# An antibody against a methionine-bearing loop of an Hsp90 activator homologue

A methionine stood at the centre of this site, followed by a proline in a loop flanked by acidic residues, with a partly hydrophobic helical surface nearby. The target was an Activator of Hsp90 ATPase homologue 1/2-like C-terminal domain-containing protein from Actinomycetes, possibly just one domain of it. All structures and outcomes here are a model's predictions, plausible but never checked by experiment.

Target sequence: MAGQLRVHEDGRFAVRFERRLTHPAAKVWRALTETGLLREWFVDILDYDRSRLDFTPGAALRFAAEGMPDGEGTVVRCDPPRLLEYTWDGETLRWELHPDGAGCLLVFTNIVGDEDTAVAVKAGWAAGLDRLEDVLAADR

Starting antibody Fv: VH: EVQLVESGGGLVQPGGSLRLSCAASEFDFDKYFMSWVRQAPGKGLEWVSVIGTGIARRYADSVKGRFTISRDSSKNTLYLQMNSLRAEDTAVYYCARKDVDIGFEYWGQGTLVTVSS VL: DIQMTQPPSPLFASVGDRVTITCRASQSIKNPHAWYQQKPGKAPKLLIYKASNLYSGVPSRFSGSGSETEFTLTISSLQPDDFATYYCQQVSPSSITFGQGTKVEIK

Co-folded model of the target and the binder:
Amino acid sequence: MAGQLRVHEDGRFAVRFERRLTHPAAKVWRALTETGLLREWFVDILDYDRSRLDFTPGAALRFAAEGMPDGEGTVVRCDPPRLLEYTWDGETLRWELHPDGAGCLLVFTNIVGDEDTAVAVKAGWAAGLDRLEDVLAADR
Amino acid sequence: EVQLVESGGGLVQPGGSLRLSCAASEFDFDKYFMSWVRQAPGKGLEWVSVIGTGIARRYADSVKGRFTISRDSSKNTLYLQMNSLRAEDTAVYYCARKDVDIGFEYWGQGTLVTVSS
Amino acid sequence: DIQMTQPPSPLFASVGDRVTITCRASQSIKNPHAWYQQKPGKAPKLLIYKASNLYSGVPSRFSGSGSETEFTLTISSLQPDDFATYYCQQVSPSSITFGQGTKVEIK
């Protein structure tokens, strides 16, 4: 399902996705946090060899991509295996995993500064989450 | 033939806002990086902002927090929202298509922004 | 931030001269390096990309070379159409940066 657009409490825009997964939260957590797995589904323009995606609370993140200046971010919160929140150039990515039987409910929220950006990222994240599910299915 | 046409420039007072548009034709807008590059009268080229094929976007330090780059795929249009404008933002603003490996292959004709009391 | 420095304008030359413009980076660069030509009132045109590759449609008298901190644009035999301003450009981790430009003027 395509993401839901909402006005965030601070006037920014949030795009929210929900995916009911048949994989336990711990498995999904690895796919959200390990660079080796992220390179298989996450943002495809990233150079995962030059990026620094260490999700220690308070850590600085680097989002490198060839042909552009590096993106920067900070880990806001990391509560394994339930909550990962970090910034990317002032935008926010929040990943929540809620246990649900043998699987979990994934809730992803991207908070951006303007409505045009919120509309633009919906299709991209929907496709990215589809790839995430493919990676999880392949990694029995 | 690839075409980029900027619009929305004009005269504005310091502290004001403008929204620039760049209409793109003859290519799939979503498959390329797009950028704004400006040139103050009599000065050199200065990169302003770039937007990638997804969520990635970058800004020059001089405009960070004041300018926002965006695009509307349904209209094949790139935007630059400029807020809190200053005299030093006076320039011709070019829209350019950027290839990852090649650089700025195609440029529009530019639109003039003048920030003056 | 990485600074890109070019020779001061103007650079005077005559038709037929070999013209060399050097662009120096304040730090070693591994990202693509490009050269652009701009005439008054016109948008820039791409000449060279990845330091040494000639862009499609650009005359073969233009060439580029260099690596790390020093990059050079060469016009092997200057033509009347080549009197213009030339900019180098690169991508760094913090920004996309142009040199200040070098205007080639008739001597």

Binder residues are marked HC (heavy chain) or LC (light chain), and unmarked residues belong to the target. Numbering runs sequentially along each chain. Each round was made on, and compared with, the template, meaning the best design up to then.

At the start, HC Phe33, Val50 and Ala56 surrounded Met68, while HC Trp47, LC Val91 and LC Ile96 lay against Pro69. HC Ile55 reached Trp88, Val121 and Trp125.

## The loop from Glu66 to Gly71

Round 1 put glutamine in place of HC Arg58, in CDR-H2, and predicted binding was stronger. The arginine had stretched along Met68 to Gly71, hydrogen bonding to the Asp70 backbone and forming a salt bridge with Asp89. Glutamine rested on Pro69 and hydrogen bonded to Asp89, while HC Phe33 gained contact with Gly67. A shorter, neutral side chain may have fitted more comfortably beside the loop. This design became the template.

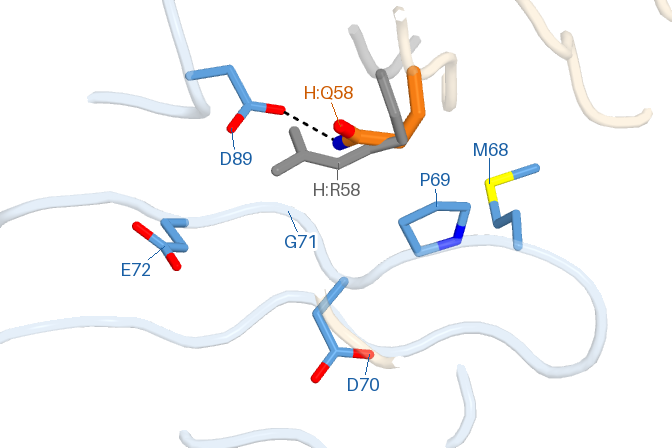
Glutamine (orange) in place of HC Arg58 (gray), with target residues in blue, including Pro69, Asp70 and Asp89. Here and below, any dashes link polar atoms that lie close in one sampled model; the text follows the consensus of the predictions, so the two can differ.

With methionine in place of LC Pro93, in CDR-L3, round 2 was inferior by the score. The backbone hydrogen bond to Asp70 survived, and methionine added packing against that residue. The contacts did not explain the loss, but proline's ring may have held the CDR in a useful shape.

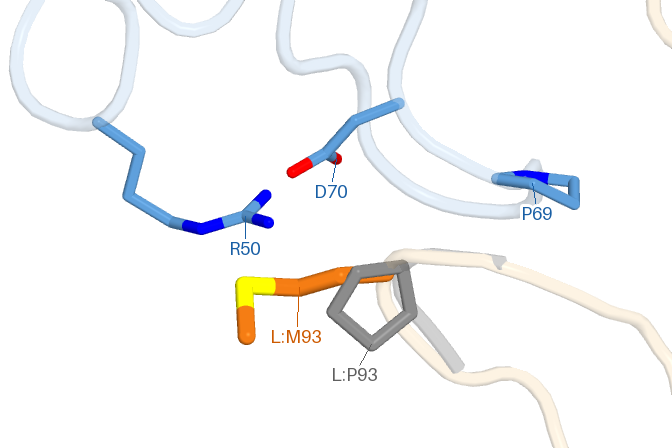
Methionine in place of LC Pro93, with Arg50, Pro69 and Asp70.

Round 3 tried serine in place of HC Asp101, in CDR-H3, and the score hardly moved. The aspartate had sat near the like charge of Glu66, which serine only grazed. Removing that apparent repulsion earned nothing, so the template stayed.

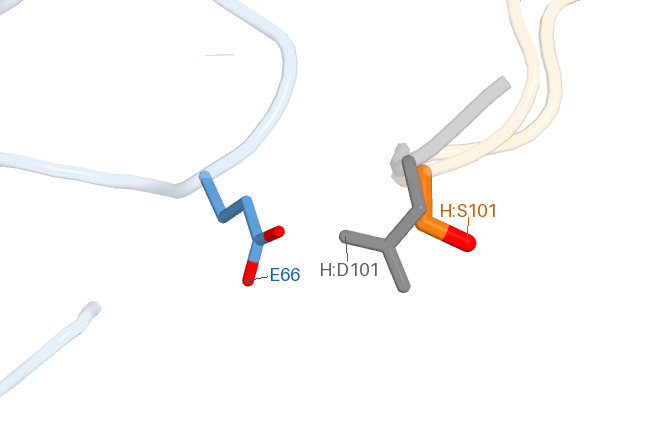
Serine in place of HC Asp101, with Glu66.

Leucine in place of LC Pro93 made the modelled interaction far weaker in round 4. Proline had bonded backbone to backbone with Asp70, but the variant could not be placed reliably on the target. Both substitutes suggested that the ring mattered more than a larger hydrophobic side chain.

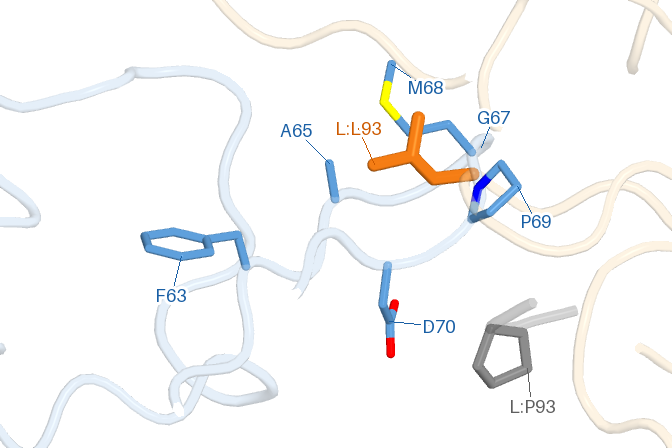
Leucine in place of LC Pro93, overlaid on the earlier pose, with Met68, Pro69 and Asp70.

Round 5 combined phenylalanine in place of HC Val50 with leucine in place of LC Pro93, and was predicted to bind far worse. The valine, in CDR-H2, had rested against Met68; the variant had no dependable pose. An aromatic ring might have crowded the methionine, but the leucine alone had already caused a large loss.

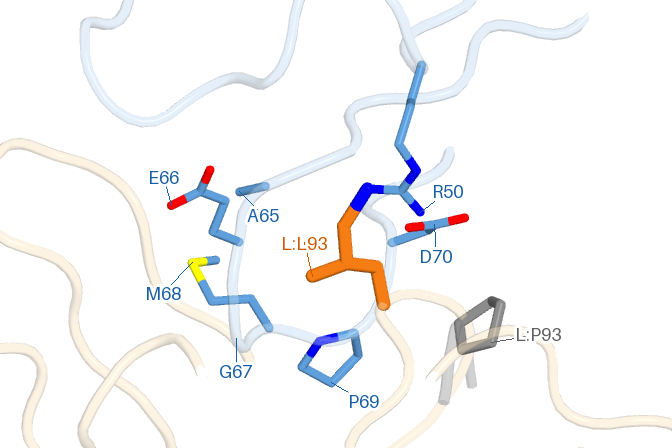
Leucine in place of LC Pro93, with the target loop from Ala65 to Asp70.

## Around Glu91 and Thr117, and along the central loop

In round 6, serine in place of HC Arg57 weakened predicted binding. This CDR-H2 arginine had formed a salt bridge with Glu91 in the starting design, though in the template it merely brushed Asp89, Glu91, Thr117 and Val121. Serine retained only a faint touch on Asp89. A long, positive side chain probably suited this acidic patch even without close pairing.

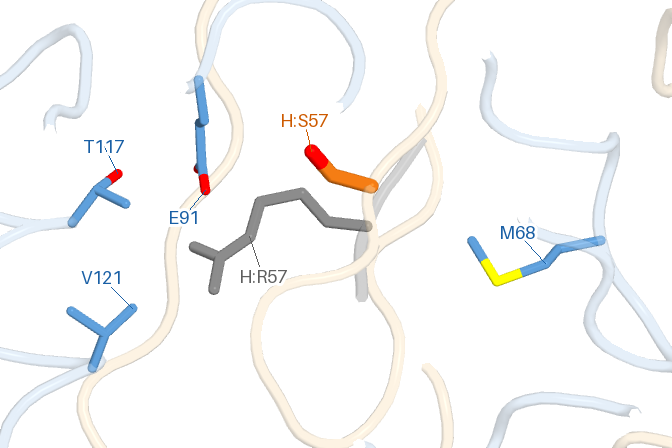
Serine in place of HC Arg57, with Glu91, Thr117 and Val121.

Round 7 introduced isoleucine in place of HC Arg57 and glycine in place of HC Val100, and the result was far inferior by the score. No trustworthy pose emerged. The swaps removed both the charge near Glu91 and the CDR-H3 side chain that had leaned on Glu66, and either could have been responsible.

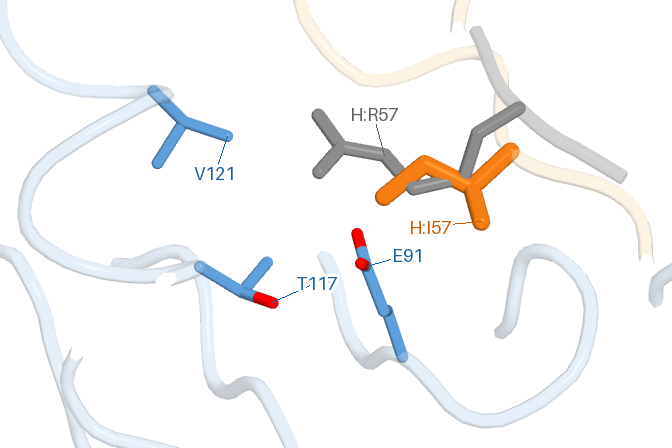
Isoleucine in place of HC Arg57, with Glu91, Thr117 and Val121.

For round 8, methionine in place of HC Ile51 came with lysine in place of LC Ser95, and predicted binding was much weaker. The isoleucine, in CDR-H2, had only skimmed Met68, as the CDR-L3 serine had Pro69. Such light contacts did not explain why the pose became uncertain, and neither swap could be singled out.

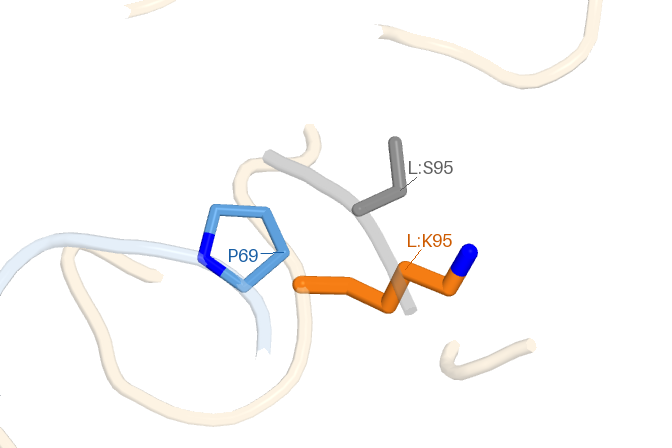
Lysine in place of LC Ser95, with Pro69.

Round 9 paired alanine in place of HC Val100 with leucine in place of LC Ile96; the modelled interaction got much weaker. The original residues had pressed on Glu66 and Pro69 respectively, and the model could not settle on a pose for the variant. Trimming one and reshaping the other may have loosened the hold on the loop.

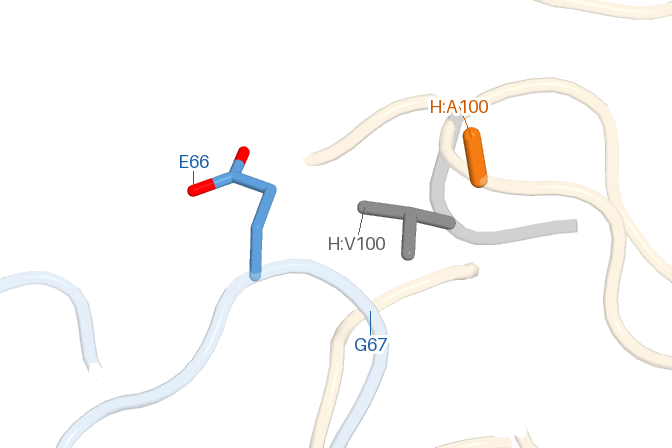
Alanine in place of HC Val100, overlaid on the earlier pose, with Glu66 and Gly67.

## The helix at Trp125

Round 10 brought phenylalanine in place of HC Gly54 and arginine in place of LC Lys30, and was predicted to bind better. The CDR-H2 glycine had made no lasting contact, whereas phenylalanine lay across Val121, Gly124 and Trp125, and HC Ile55 gave up its contact with Val121. A glycine in a helix leaves a shallow hollow that a flat ring can cover. Neither residue at LC position 30, in CDR-L1, touched the target consistently, so phenylalanine was the likelier cause, though it was never tested alone. Both swaps entered the template.

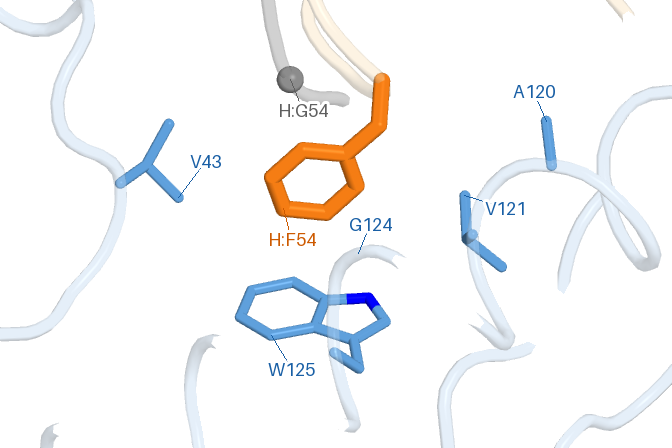
Phenylalanine in place of HC Gly54, with Ala120, Val121, Gly124 and Trp125.

## The CDR3 loops at Pro69 and Glu66

Valine in place of LC Ser95, in round 11, was far inferior by the score. Serine had made only glancing contact with Pro69, yet the variant had no reliable placement. A branched side chain may have disturbed the shape of CDR-L3.

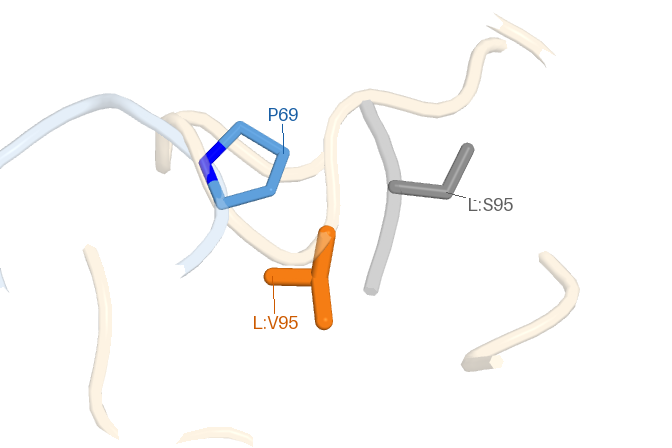
Valine in place of LC Ser95, overlaid on the earlier pose, with Pro69.

Round 12 placed proline in place of HC Val100, and the modelled interaction got stronger. Proline packed against Glu66 as valine had, and HC Arg57 gained a salt bridge with Asp114. The ring may have stiffened CDR-H3 while preserving a compact contact surface. The swap was carried into the template.

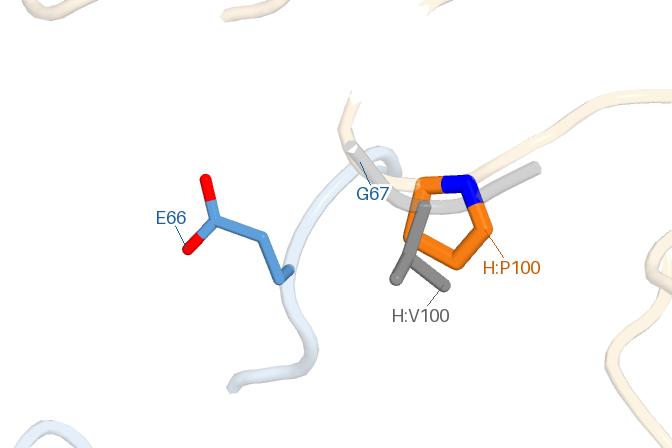
Proline in place of HC Val100, with Glu66 and Gly67.

Glutamate in place of LC Ser95 left predicted binding far weaker in round 13. It lost serine's light touch on Pro69 and found no stable partner. Since valine and glutamate differ so much in chemistry, their shared bulk relative to serine was a plausible cause.

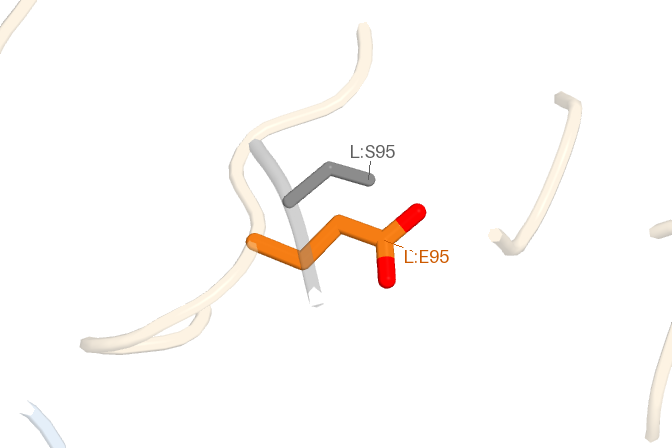
Glutamate in place of LC Ser95, with the earlier binder overlaid on the new pose and no target residue near enough to draw.

Round 14 tested glutamate in place of HC Asp101, and predicted binding was essentially unchanged. The longer acid only brushed Glu66, near which aspartate had sat. It was not adopted.

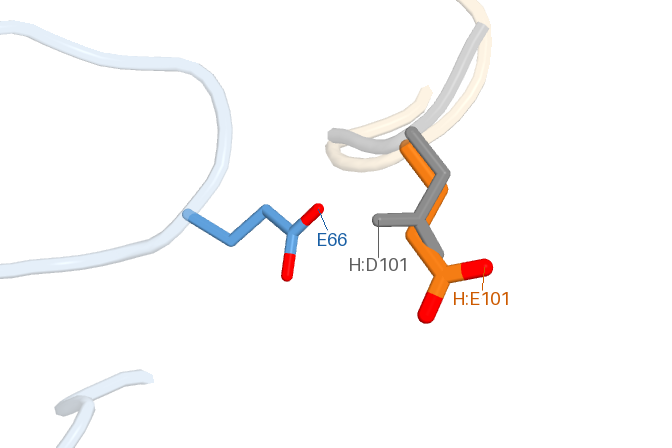
Glutamate in place of HC Asp101, with Glu66.

With glycine in place of HC Asp101, round 15 also scored level with the template, which was retained. The charge near Glu66 vanished and HC Lys98 gained packing on Gly67. Neither size nor charge appeared to matter much among the residues tried here.

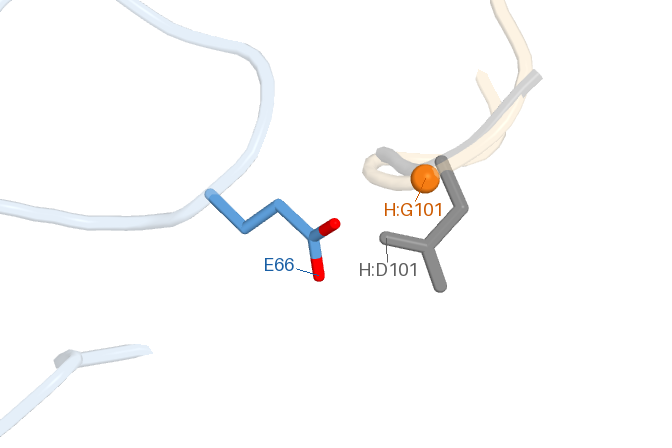
Glycine in place of HC Asp101, with Glu66.

## Asp114 and Glu66, on either side of the site

Round 16 joined serine in place of HC Arg57 to arginine in place of HC Pro100, and was predicted to bind far worse. Serine lost the salt bridges with Glu91 and Asp114 and the hydrogen bond to Thr117. The new arginine lay on Ile45 instead of pairing with Glu66. The binder shifted, breaking the salt bridge from HC Arg19 to Asp116 and bringing HC Asp72 near that acid. Serine had hurt on its own earlier, but the shares of the two swaps were unresolved.

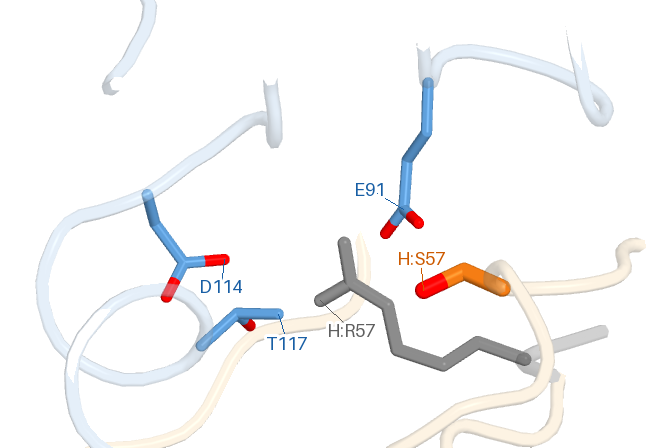
Serine in place of HC Arg57, with Glu91, Asp114 and Thr117.

## The resulting interface

The best design came from round 12 and carried HC Phe54, Gln58 and Pro100 with LC Arg30. It was far superior to the start by the score, and its interface was modelled with confidence.

Final sequence: VH: EVQLVESGGGLVQPGGSLRLSCAASEFDFDKYFMSWVRQAPGKGLEWVSVIGTFIARQYADSVKGRFTISRDSSKNTLYLQMNSLRAEDTAVYYCARKDPDIGFEYWGQGTLVTVSS VL: DIQMTQPPSPLFASVGDRVTITCRASQSIRNPHAWYQQKPGKAPKLLIYKASNLYSGVPSRFSGSGSETEFTLTISSLQPDDFATYYCQQVSPSSITFGQGTKVEIK

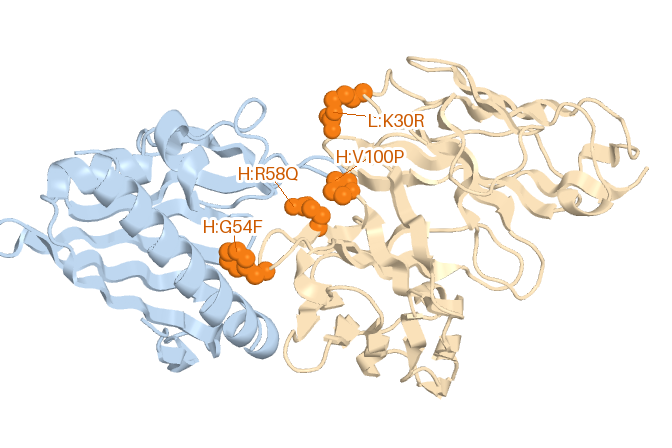
The whole final complex, with the target pale blue, the binder pale orange and side chains that differ from the start as orange spheres.

The predictions favored a hydrophobic enclosure for Met68 and Pro69, supplied by HC Phe33, Trp47, Val50 and Ala56 and LC Val91 and Ile96. Beside it they preferred neutral, hydrogen-bonding glutamine at HC 58 and rigid proline at both HC 100 and LC 93. They also favored arginine at HC 57 for Glu91 and Asp114, and probably an aromatic ring at HC 54 against the Trp125 helix. Framework HC Arg19 paired with Asp116, but was never varied.

HC 101 tolerated every residue tried, and LC Arg30, which ended near the like charge of Arg50, had no demonstrated benefit. The changes to avoid, by these predictions, were enlarging LC Ser95, replacing LC Pro93 and removing the long, charged side chain of HC Arg57.